The target is a toprim domain-containing protein from Enterobacteriaceae: MHKGVFTDKEGQKTFIPAYDVQGKQWTMQYINEDGTKRFAKNARKEGCFHVVGGLDALKESPVLIVAEGYATAGSITEATNMPTVAAFDSGNLEPVAKALKEAYPDKPIIIAGDDDILSHAK

The starting antibody Fv, numbered sequentially along each chain: VH: QVQLKESGPGLVAPSQSLSITCTVSGFSLTSYAVNWIRQPPGKGLEWLGMITKKGRTAYNSALKSRLSITKDNSKSQVFLKMNSLQTDDTARYYCARTNISLFPLLLFHYWGQGTLVTVSA VL: DIQMTQTTSSLSASLGDRVTISCRASHDVYSMLNWYQQKPDGTLKLLIYYAKRLQSGVPSRFSGSGSGTDYSLTISNLEQEDVATYFCQQSYGDTVTFGGGTKLEIK

The predicted pose of the binder on its target:
């Protein structure tokens, strides 16, 4: 379990909170026992993310790494000891990158998609 | 126990092609990327390229037109081919693995011993 | 491509010394800078990754520092086994590049 990630009292679902760059939680992704993934209804998802390693570590990082999925972000942080931003799906990659660029205009952004080839974001 | 071992031709004439095989053990090529690095005698290291666990490739931009990296997952082998050899392609050729398979976040945790390739008339 | 420069090609020091090996990048590499040891027999080993993180199994007398374009490897309490050539490597750019190496000898 990474920081801020938790399971419900029944242990059946895993919850991953989603934040904006100021640390305000807008929604969460939850993962059922069967591996299906959902977001809380009627909550803002676009441009929101989870930081594996925490927002404070992200502020101190010289580079911003954004992964499509939470599991991929976790693997990157475990391998590198660098904080990694989880955007949750491919459609949210651009909104998350934009929010991060606005908050940290002098930091490069690296996008980790599904193809094992990372790219620098523009 | 992770191991990588390069095997190559030793001596090759100019203008010919180089083929080197990296045979790996202790891990699956479906789980990790493999990289090629060379070192000319008395000189530093030059990254040549890599093949990802899913079979995608990336190459050193200066050498891209002459390089091809392929693999056979079932045989645990990675292949480097370099065309149009010249004498300055003489080097020790290494294959290497990283624990993280994501280009460009490459760092090289495990190295083969390297194989010397001499390009000479 | 990002060029990596190790201006000191050779360094001689005594057992127990503290030595510092420098590496400069032509562009900011954002701490995506790794250090390797090559023993005289050609064997290569990862020492430091992402500027300052110590690889598992590497003695704590090795440390890394720096940011931006300027990075350093420090070896404290130099031992005979530290006779080797040390290379920096950046992984930020589209092509991985290495420094030219610094050969460490013990007098």
């Amino acid at each position: 379990m990474h920081k801020g990630v938790f399971t419900d009292k029944e242990g059946q679902k895993t919850f991953i909170p989603a934040y904006d760059v100021q640390g305000k939680q807008w929604t969460m992704q939850y993962i059922n026992e069967d591996g299906t993934k959902r977001f809380a209804k009627n909550a803002r998802k676009e441009g929101c993310f989870h930081v594996v390693g925490g927002l404070d570590a992200l502020k101190e990082s010289p580079v911003l790494i954004v992964a499509e999925g939470y599991a991929t972000a976790g693997s990157i942080t475990e391998a590198t000891n660098m904080p990694t931003v989880a955007a949750f799906d491919s459609g949210n990659l651009e909104p998350v990158a934009k929010a991060l660029k606005e908050a940290y205009p002098d930091k490069p952004i690296i996008i980790a998609g599904d193809d094992d080839i990372l790219s620098h974001a523009k | 126990q992770v191991q990588l071992k390069e095997s190559g031709p030793g001596l090759v004439a100019p203008s010919q092609s180089l083929s080197i095989t990296c045979t790996v053990s202790g891990f699956s090529l479906t789980s990790y990327a493999v990289n090629w690095i060379r070192q000319p005698p008395g000189k530093g290291l030059e990254w040549l390229g890599m093949i990802t666990k899913k079979g995608r490739t990336a190459y050193n931009s200066a050498l891209k037109s002459r390089l091809s990296i392929t693999k056979d997952n079932s045989k645990s082998q990675v292949f480097l081919k370099m065309n149009s050899l010249q004498t300055d392609d003489t080097a020790r050729y290494y294959c290497a693995r990283t624990n993280i398979s994501l280009f460009p976040l490459l760092l090289f945790h495990y190295w083969g011993q390297g194989t010397l390739v001499t390009v000479s008339a | 491509d990002i060029q990596m420069t190790q201006t000191t090609s050779s360094l001689s020091a005594s057992l127990g010394d503290r030595v510092t090996i420098s590496c400069r990048a032509s562009h900011d590499v954002y701490s995506m800078l790794n250090w390797y040891q090559q023993k005289p027999d050609g064997t290569l080993k990862l020492l430091i990754y992402y500027a300052k993180r110590l690889q598992s199994g590497v003695p704590s007398r090795f440390s890394g520092s720096g940011s931006g374009t300027d990075y350093s490897l420090t070896i404290s309490n130099l031992e005979q086994e530290d006779v080797a050539t040390y290379f920096c490597q950046q992984s930020y750019g589209d092509t991985v590049t290495f420094g030219g190496g610094t050969k460490l000898e013990i007098k």

All structures and binding effects described here are predicted by computation, not measured in a laboratory.

Do heavy-chain T52A, L102F and L105F, together with light-chain Y92L, disrupt the antibody's association with the target?

Yes, predicted association is disrupted, so the starting design remains the parent sequence. In the parent, heavy-chain Thr52 and Leu102 rest against target Asp116, Leu102 also meets target Ile76, and heavy-chain Leu105 grazes that isoleucine. Light-chain Tyr92 lies against target Pro108, Ile110 and His120. The variant cannot be placed reliably on the target, so its contacts are unknown, and no single mutation can be blamed.

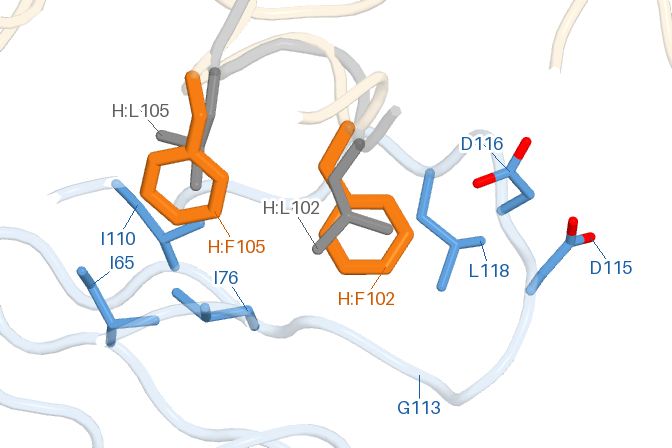
Heavy-chain L102F and L105F, with old side chains in gray, new ones in orange and target residues, including Ile76, Ile110 and Asp116, in blue. These views use one predicted model apiece and draw its polar contacts as dashes; the text counts only contacts that most of the models share.

For binding to the target, is the heavy-chain F103Y variant an upgrade or a downgrade?

A predicted downgrade. Heavy-chain Phe103, in CDR-H3, sits against target Ile117 and shares a backbone hydrogen bond with target Asp116. Tyrosine only brushes Asp116, and heavy-chain Thr52 loses its contact there too. The added hydroxyl may be hard to accommodate without disturbing the backbone pairing.

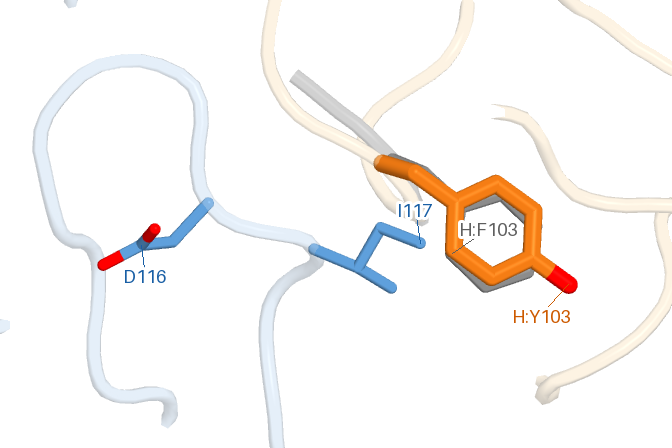
Heavy-chain F103Y with target Asp116 and Ile117.

Any binding penalty from combining heavy-chain T52Y and F103Y with light-chain S31W and Y92Q?

Yes, a large predicted penalty. The mutations enlarge heavy-chain Thr52 beside target Asp116 and light-chain Ser31 beside target Pro62, remove the ring facing target Pro108 and Ile110, and repeat F103Y. That last mutation was unfavorable alone and may contribute, but there is no dependable model of this complex to show what happens.

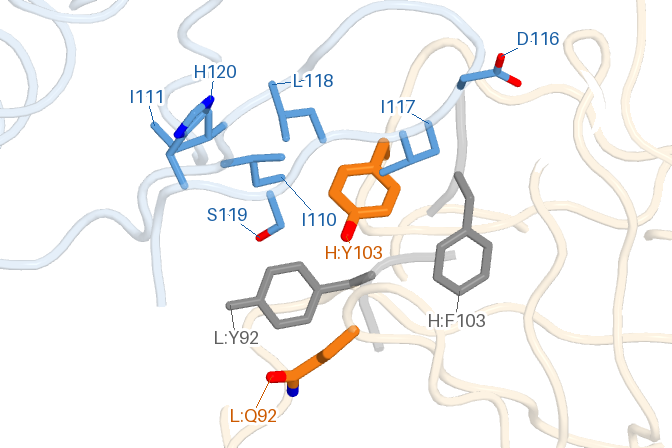
Heavy-chain F103Y and light-chain Y92Q with target residues including Ile110, Asp116, Ile117 and His120.

Is the heavy-chain R56K variant a stronger binder?

No, it is predicted to bind about as well, and the parent sequence stays. Heavy-chain Arg56, in CDR-H2, forms a salt bridge with target Asp115 and leans on target Ile117. Lysine pairs with target Asp116 instead, while heavy-chain Thr52 loses touch with that residue. Either positive side chain seems able to find a partner on this acidic loop.

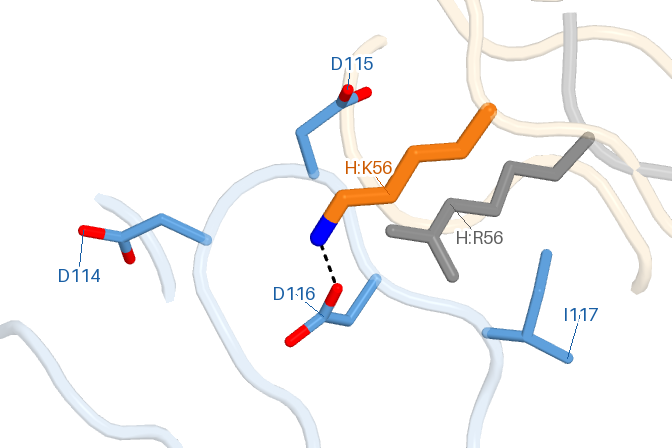
Heavy-chain R56K with target Asp114, Asp115, Asp116 and Ile117.

Is binding preserved in the variant carrying heavy-chain L102V and light-chain Y50R, R53Q and D94V?

No, computed binding is reduced. Heavy-chain Val102 meets target Ala112 in place of Ile76 and Asp116. In CDR-L2, Arg50 gives up the tyrosine's contact with target Thr80, keeps Met82 and hydrogen-bonds to the backbone of Asn81, a bond that light-chain position 53 loses as glutamine. Light-chain position 94 skims target His120 either way. Lost nonpolar contact could outweigh the gains, which include heavy-chain Lys54 reaching target Asp115, but the mutations' effects cannot be separated.

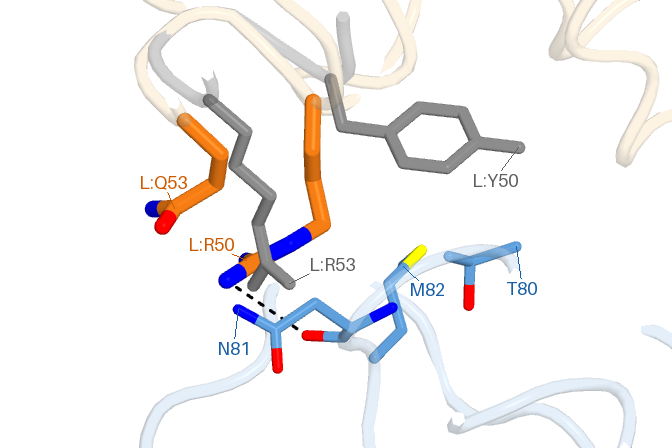
Light-chain Y50R and R53Q with target Thr80, Asn81 and Met82.

The heavy-chain K53V variant and the parent sequence bind the target about equally: true or false?

False; the variant is predicted to bind better and becomes the parent sequence. In CDR-H2, Lys53 lies against target Asp116, whereas valine finds a nonpolar partner in target Leu118. The antibody also shifts: heavy-chain Arg56 gains a salt bridge to target Asp116, heavy-chain Ile100 moves from target Ala79 to Ile76, and heavy-chain Leu102 reaches target Ile110. Heavy-chain Thr52 and Pro104 lose contacts. The benefit may come from this rearrangement as much as from valine itself.

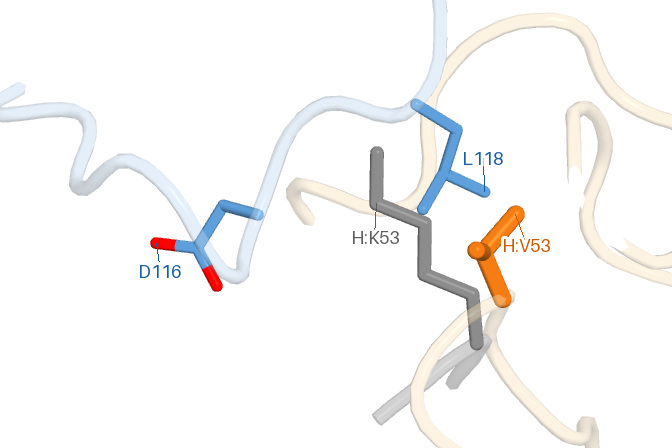
Heavy-chain K53V with target Asp116 and Leu118.

Does heavy-chain T52S disrupt association with the target?

No, modelled association is essentially unaffected, and the mutation is set aside. In this parent sequence, Thr52 makes no lasting contact with the target, and neither does serine, so removing a methyl group probably matters little.

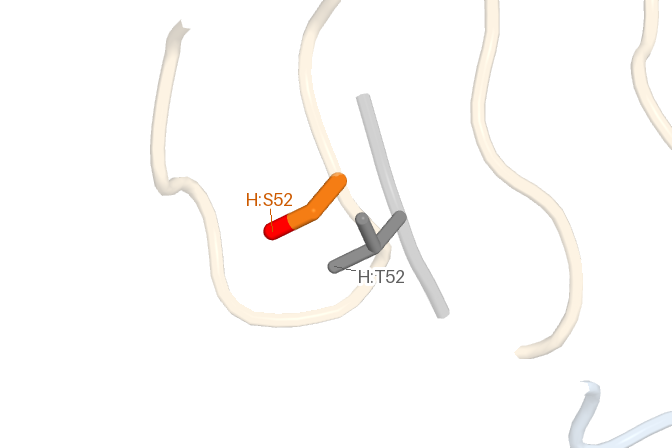
Heavy-chain T52S, with no target residue near enough to draw.

Is the light-chain Y92W variant an upgrade or a downgrade for binding?

Neither; it is a predicted sideways move, and the parent sequence stays. Tyr92, in CDR-L3, now rests only on target Pro108. The larger tryptophan also covers target Val63, Ile110 and His120, with a backbone hydrogen bond to the histidine. However, the antibody moves and heavy-chain Arg56 loses its salt bridge to target Asp116, which may cancel the gain.

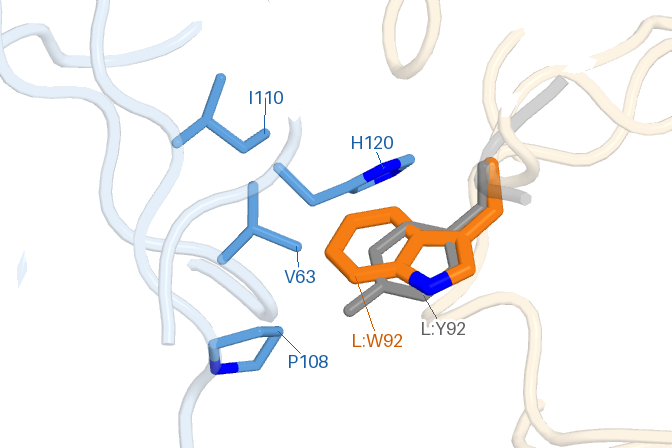
Light-chain Y92W with target Val63, Pro108, Ile110 and His120.

Any binding penalty from heavy-chain I100T?

Yes, a penalty is predicted. Ile100, in CDR-H3, nestles against Ile76 and Thr80 on a target helix, while the smaller, more polar threonine only grazes target Ala79. As the antibody resettles, heavy-chain Leu105 reaches target Thr80 and light-chain Tyr92 engages target His120, but these apparently cannot replace the isoleucine's hydrophobic fit.

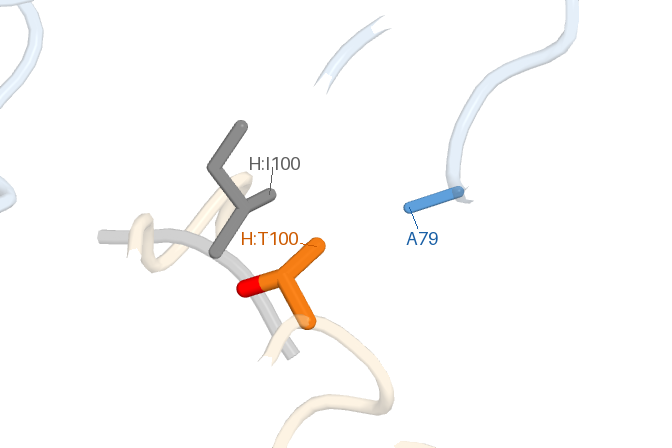
Heavy-chain I100T with target Ala79, the old binder superimposed on the new pose.

Is heavy-chain R56K a stronger binder now that the parent sequence carries K53V?

No, it is again expected to bind about as well, and arginine stays. Here Arg56 forms salt bridges with target Asp115 and Asp116 and a hydrogen bond to the Asp115 backbone. Lysine keeps only a glancing contact with Asp116, while light-chain Arg53 settles against target Asn81. The contacts do not explain why losing so much costs so little.

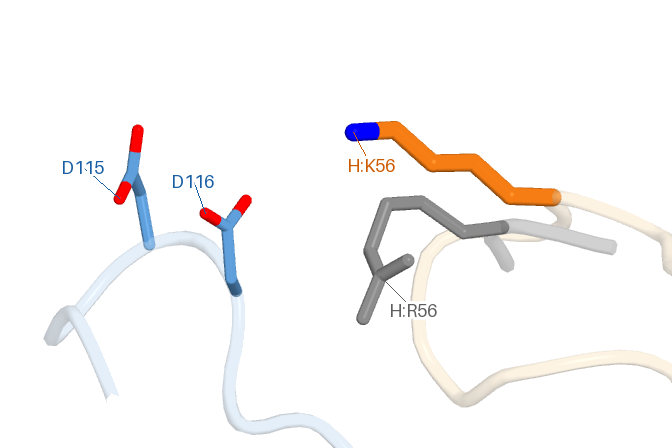
Heavy-chain R56K with target Asp115 and Asp116.

Is binding to the target preserved in the light-chain Y49D variant?

No, predicted binding is greatly reduced. Framework residue Tyr49 only brushes target Thr80 and Asn81, and aspartate makes no persistent contact. The antibody shifts, breaking the hydrogen bond from light-chain Arg53 to target Asn81 and separating heavy-chain Ile100 and Leu102 from target Thr80 and Ile110, respectively. New contacts form with target Ala79 and Ile110, but seemingly do not compensate. The tyrosine may support the surrounding loops, or a negative charge may be poorly tolerated here.

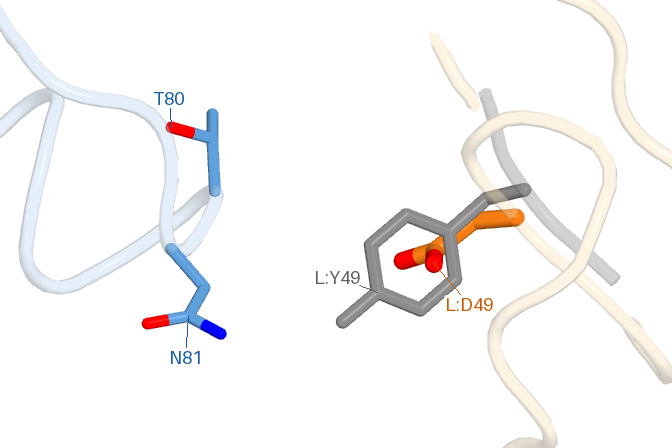
Light-chain Y49D with target Thr80 and Asn81.

The heavy-chain L102I variant binds about as well as the parent sequence: true or false?

True, according to the prediction, and leucine stays. Leu102 contacts target Ile110, Ala112 and Asp116. Isoleucine keeps Ala112, trades Ile110 for Ile76 and pairs its backbone with that of Asp116, while light-chain Met32 gains contact with target Val63. This looks like an even exchange between similar hydrophobic side chains.

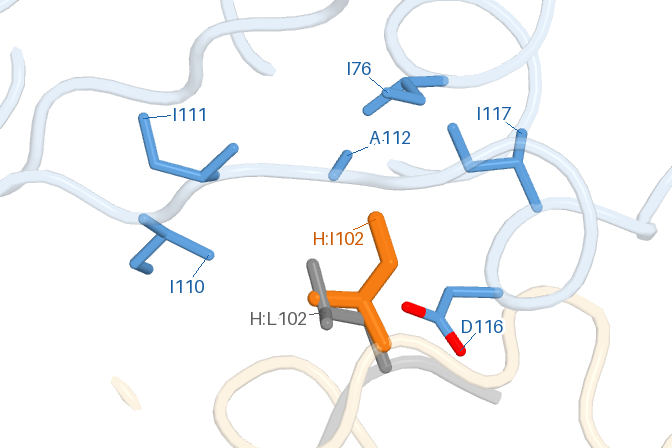
Heavy-chain L102I with target residues including Ile76, Ile110, Ala112 and Asp116.

Do heavy-chain T52S and V53K, together with light-chain Y92W and D94N, disrupt association?

No, predicted association is promoted, and this variant becomes the parent sequence. Heavy-chain Ser52 gains a hydrogen bond to target Asp116, while the restored Lys53 leaves target Leu118 and skims Asp116. Light-chain Trp92 extends from target Pro108 to Val63, Ile110 and Ala121, and light-chain Asn94 meets target His120, where aspartate had no stable partner. With the accompanying shift, heavy-chain Leu105 reaches target Thr80 and heavy-chain Arg56 loses its salt bridge to target Asp116.

T52S and Y92W were each neutral alone, and valine earlier outperformed lysine at position 53. The gain could therefore come from D94N or from the combination; this variant cannot distinguish the two.

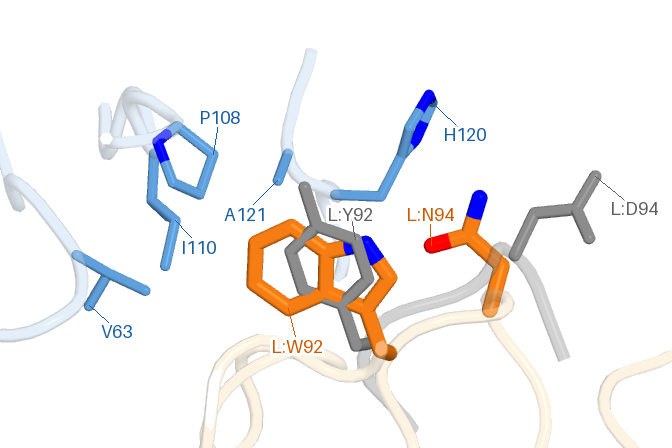
Light-chain Y92W and D94N with target Val63, Pro108, Ile110, His120 and Ala121.

For binding, is the light-chain M32F variant an upgrade or a downgrade?

A large predicted downgrade. Met32, in CDR-L1, lightly touches target Pro62, Val63 and Met82. Phenylalanine presses against target Val63, Met82 and Ile110, but light-chain Ser31 loses target Pro62 and light-chain Tyr50 loses target Met82. The rigid ring may crowd out its neighbors where flexible methionine fits among them.

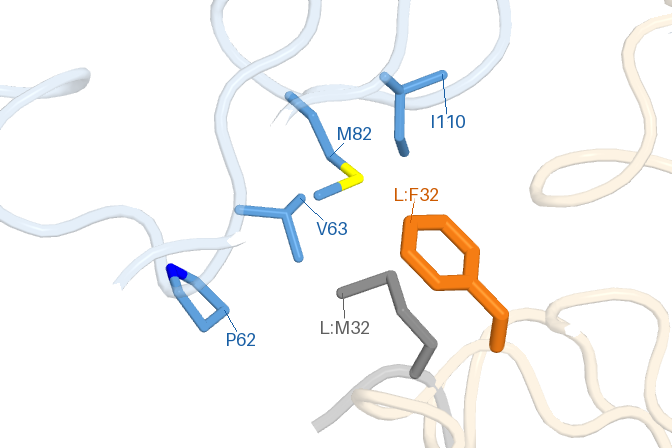
Light-chain M32F with target Pro62, Val63, Met82 and Ile110.

Any binding penalty from heavy-chain L107I?

None; it is a predicted bonus, and the mutation is kept. Neither side chain at this CDR-H3 position stays in contact with the target. Elsewhere, heavy-chain Arg56 gains a salt bridge to target Asp116 and a hydrogen bond to the Asp115 backbone, and heavy-chain Asn99 bonds to the backbone of target Ala79. Light-chain Asn94 loses target His120. The effect is probably indirect, with the different branching adjusting the loop's shape.

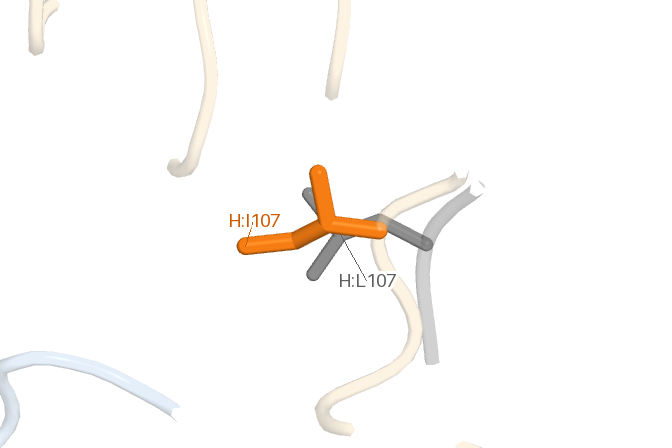
Heavy-chain L107I, with no target residue near enough to draw.

Which design comes out best overall?

The one carrying heavy-chain T52S and L107I with light-chain Y92W and D94N, which is predicted to bind far better than the starting antibody: VH: QVQLKESGPGLVAPSQSLSITCTVSGFSLTSYAVNWIRQPPGKGLEWLGMISKKGRTAYNSALKSRLSITKDNSKSQVFLKMNSLQTDDTARYYCARTNISLFPLLIFHYWGQGTLVTVSA VL: DIQMTQTTSSLSASLGDRVTISCRASHDVYSMLNWYQQKPDGTLKLLIYYAKRLQSGVPSRFSGSGSGTDYSLTISNLEQEDVATYFCQQSWGNTVTFGGGTKLEIK

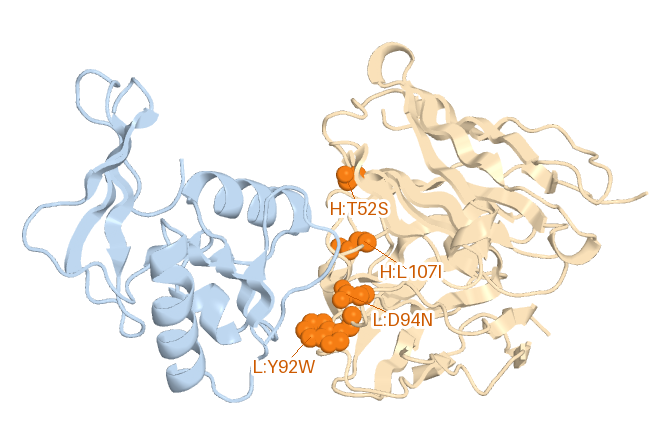
The final complex, with the target in pale blue, the antibody in pale orange and side chains that differ from the start as orange spheres.

What does this target want from a binder?

The predictions favor positive and small polar side chains facing the target's acidic loop. In the confidently modelled final complex, heavy-chain Lys53 and Lys54 pair with target Asp114, heavy-chain Ser52 bonds to target Asp115, and heavy-chain Arg56 pairs with target Asp116. In earlier parents, lysine also serves at position 56, as does valine at 53.

They also favor a hydrophobic CDR-H3. Heavy-chain Ile100 covers target Ile76 and Thr80, and heavy-chain Leu105 meets target Ile65 and Thr80. Heavy-chain Leu102 and Phe103 pair their backbones with target Asp116 and Ile117, with isoleucine preferred away from the interface at heavy-chain 107. On the light chain, aromatic side chains suit position 92, over target Val63, Pro108 and Ile110, and position 50, over target Thr80 and Met82. Light-chain Arg53 and Asn94 add hydrogen bonds to the target backbone at Asn81 and Ser119.

The predictions disfavor threonine at heavy-chain 100, tyrosine at heavy-chain 103 and, especially, aspartate at light-chain 49 or phenylalanine at light-chain 32. Extra contact at one position appears to be of little use when it costs contacts elsewhere in the interface.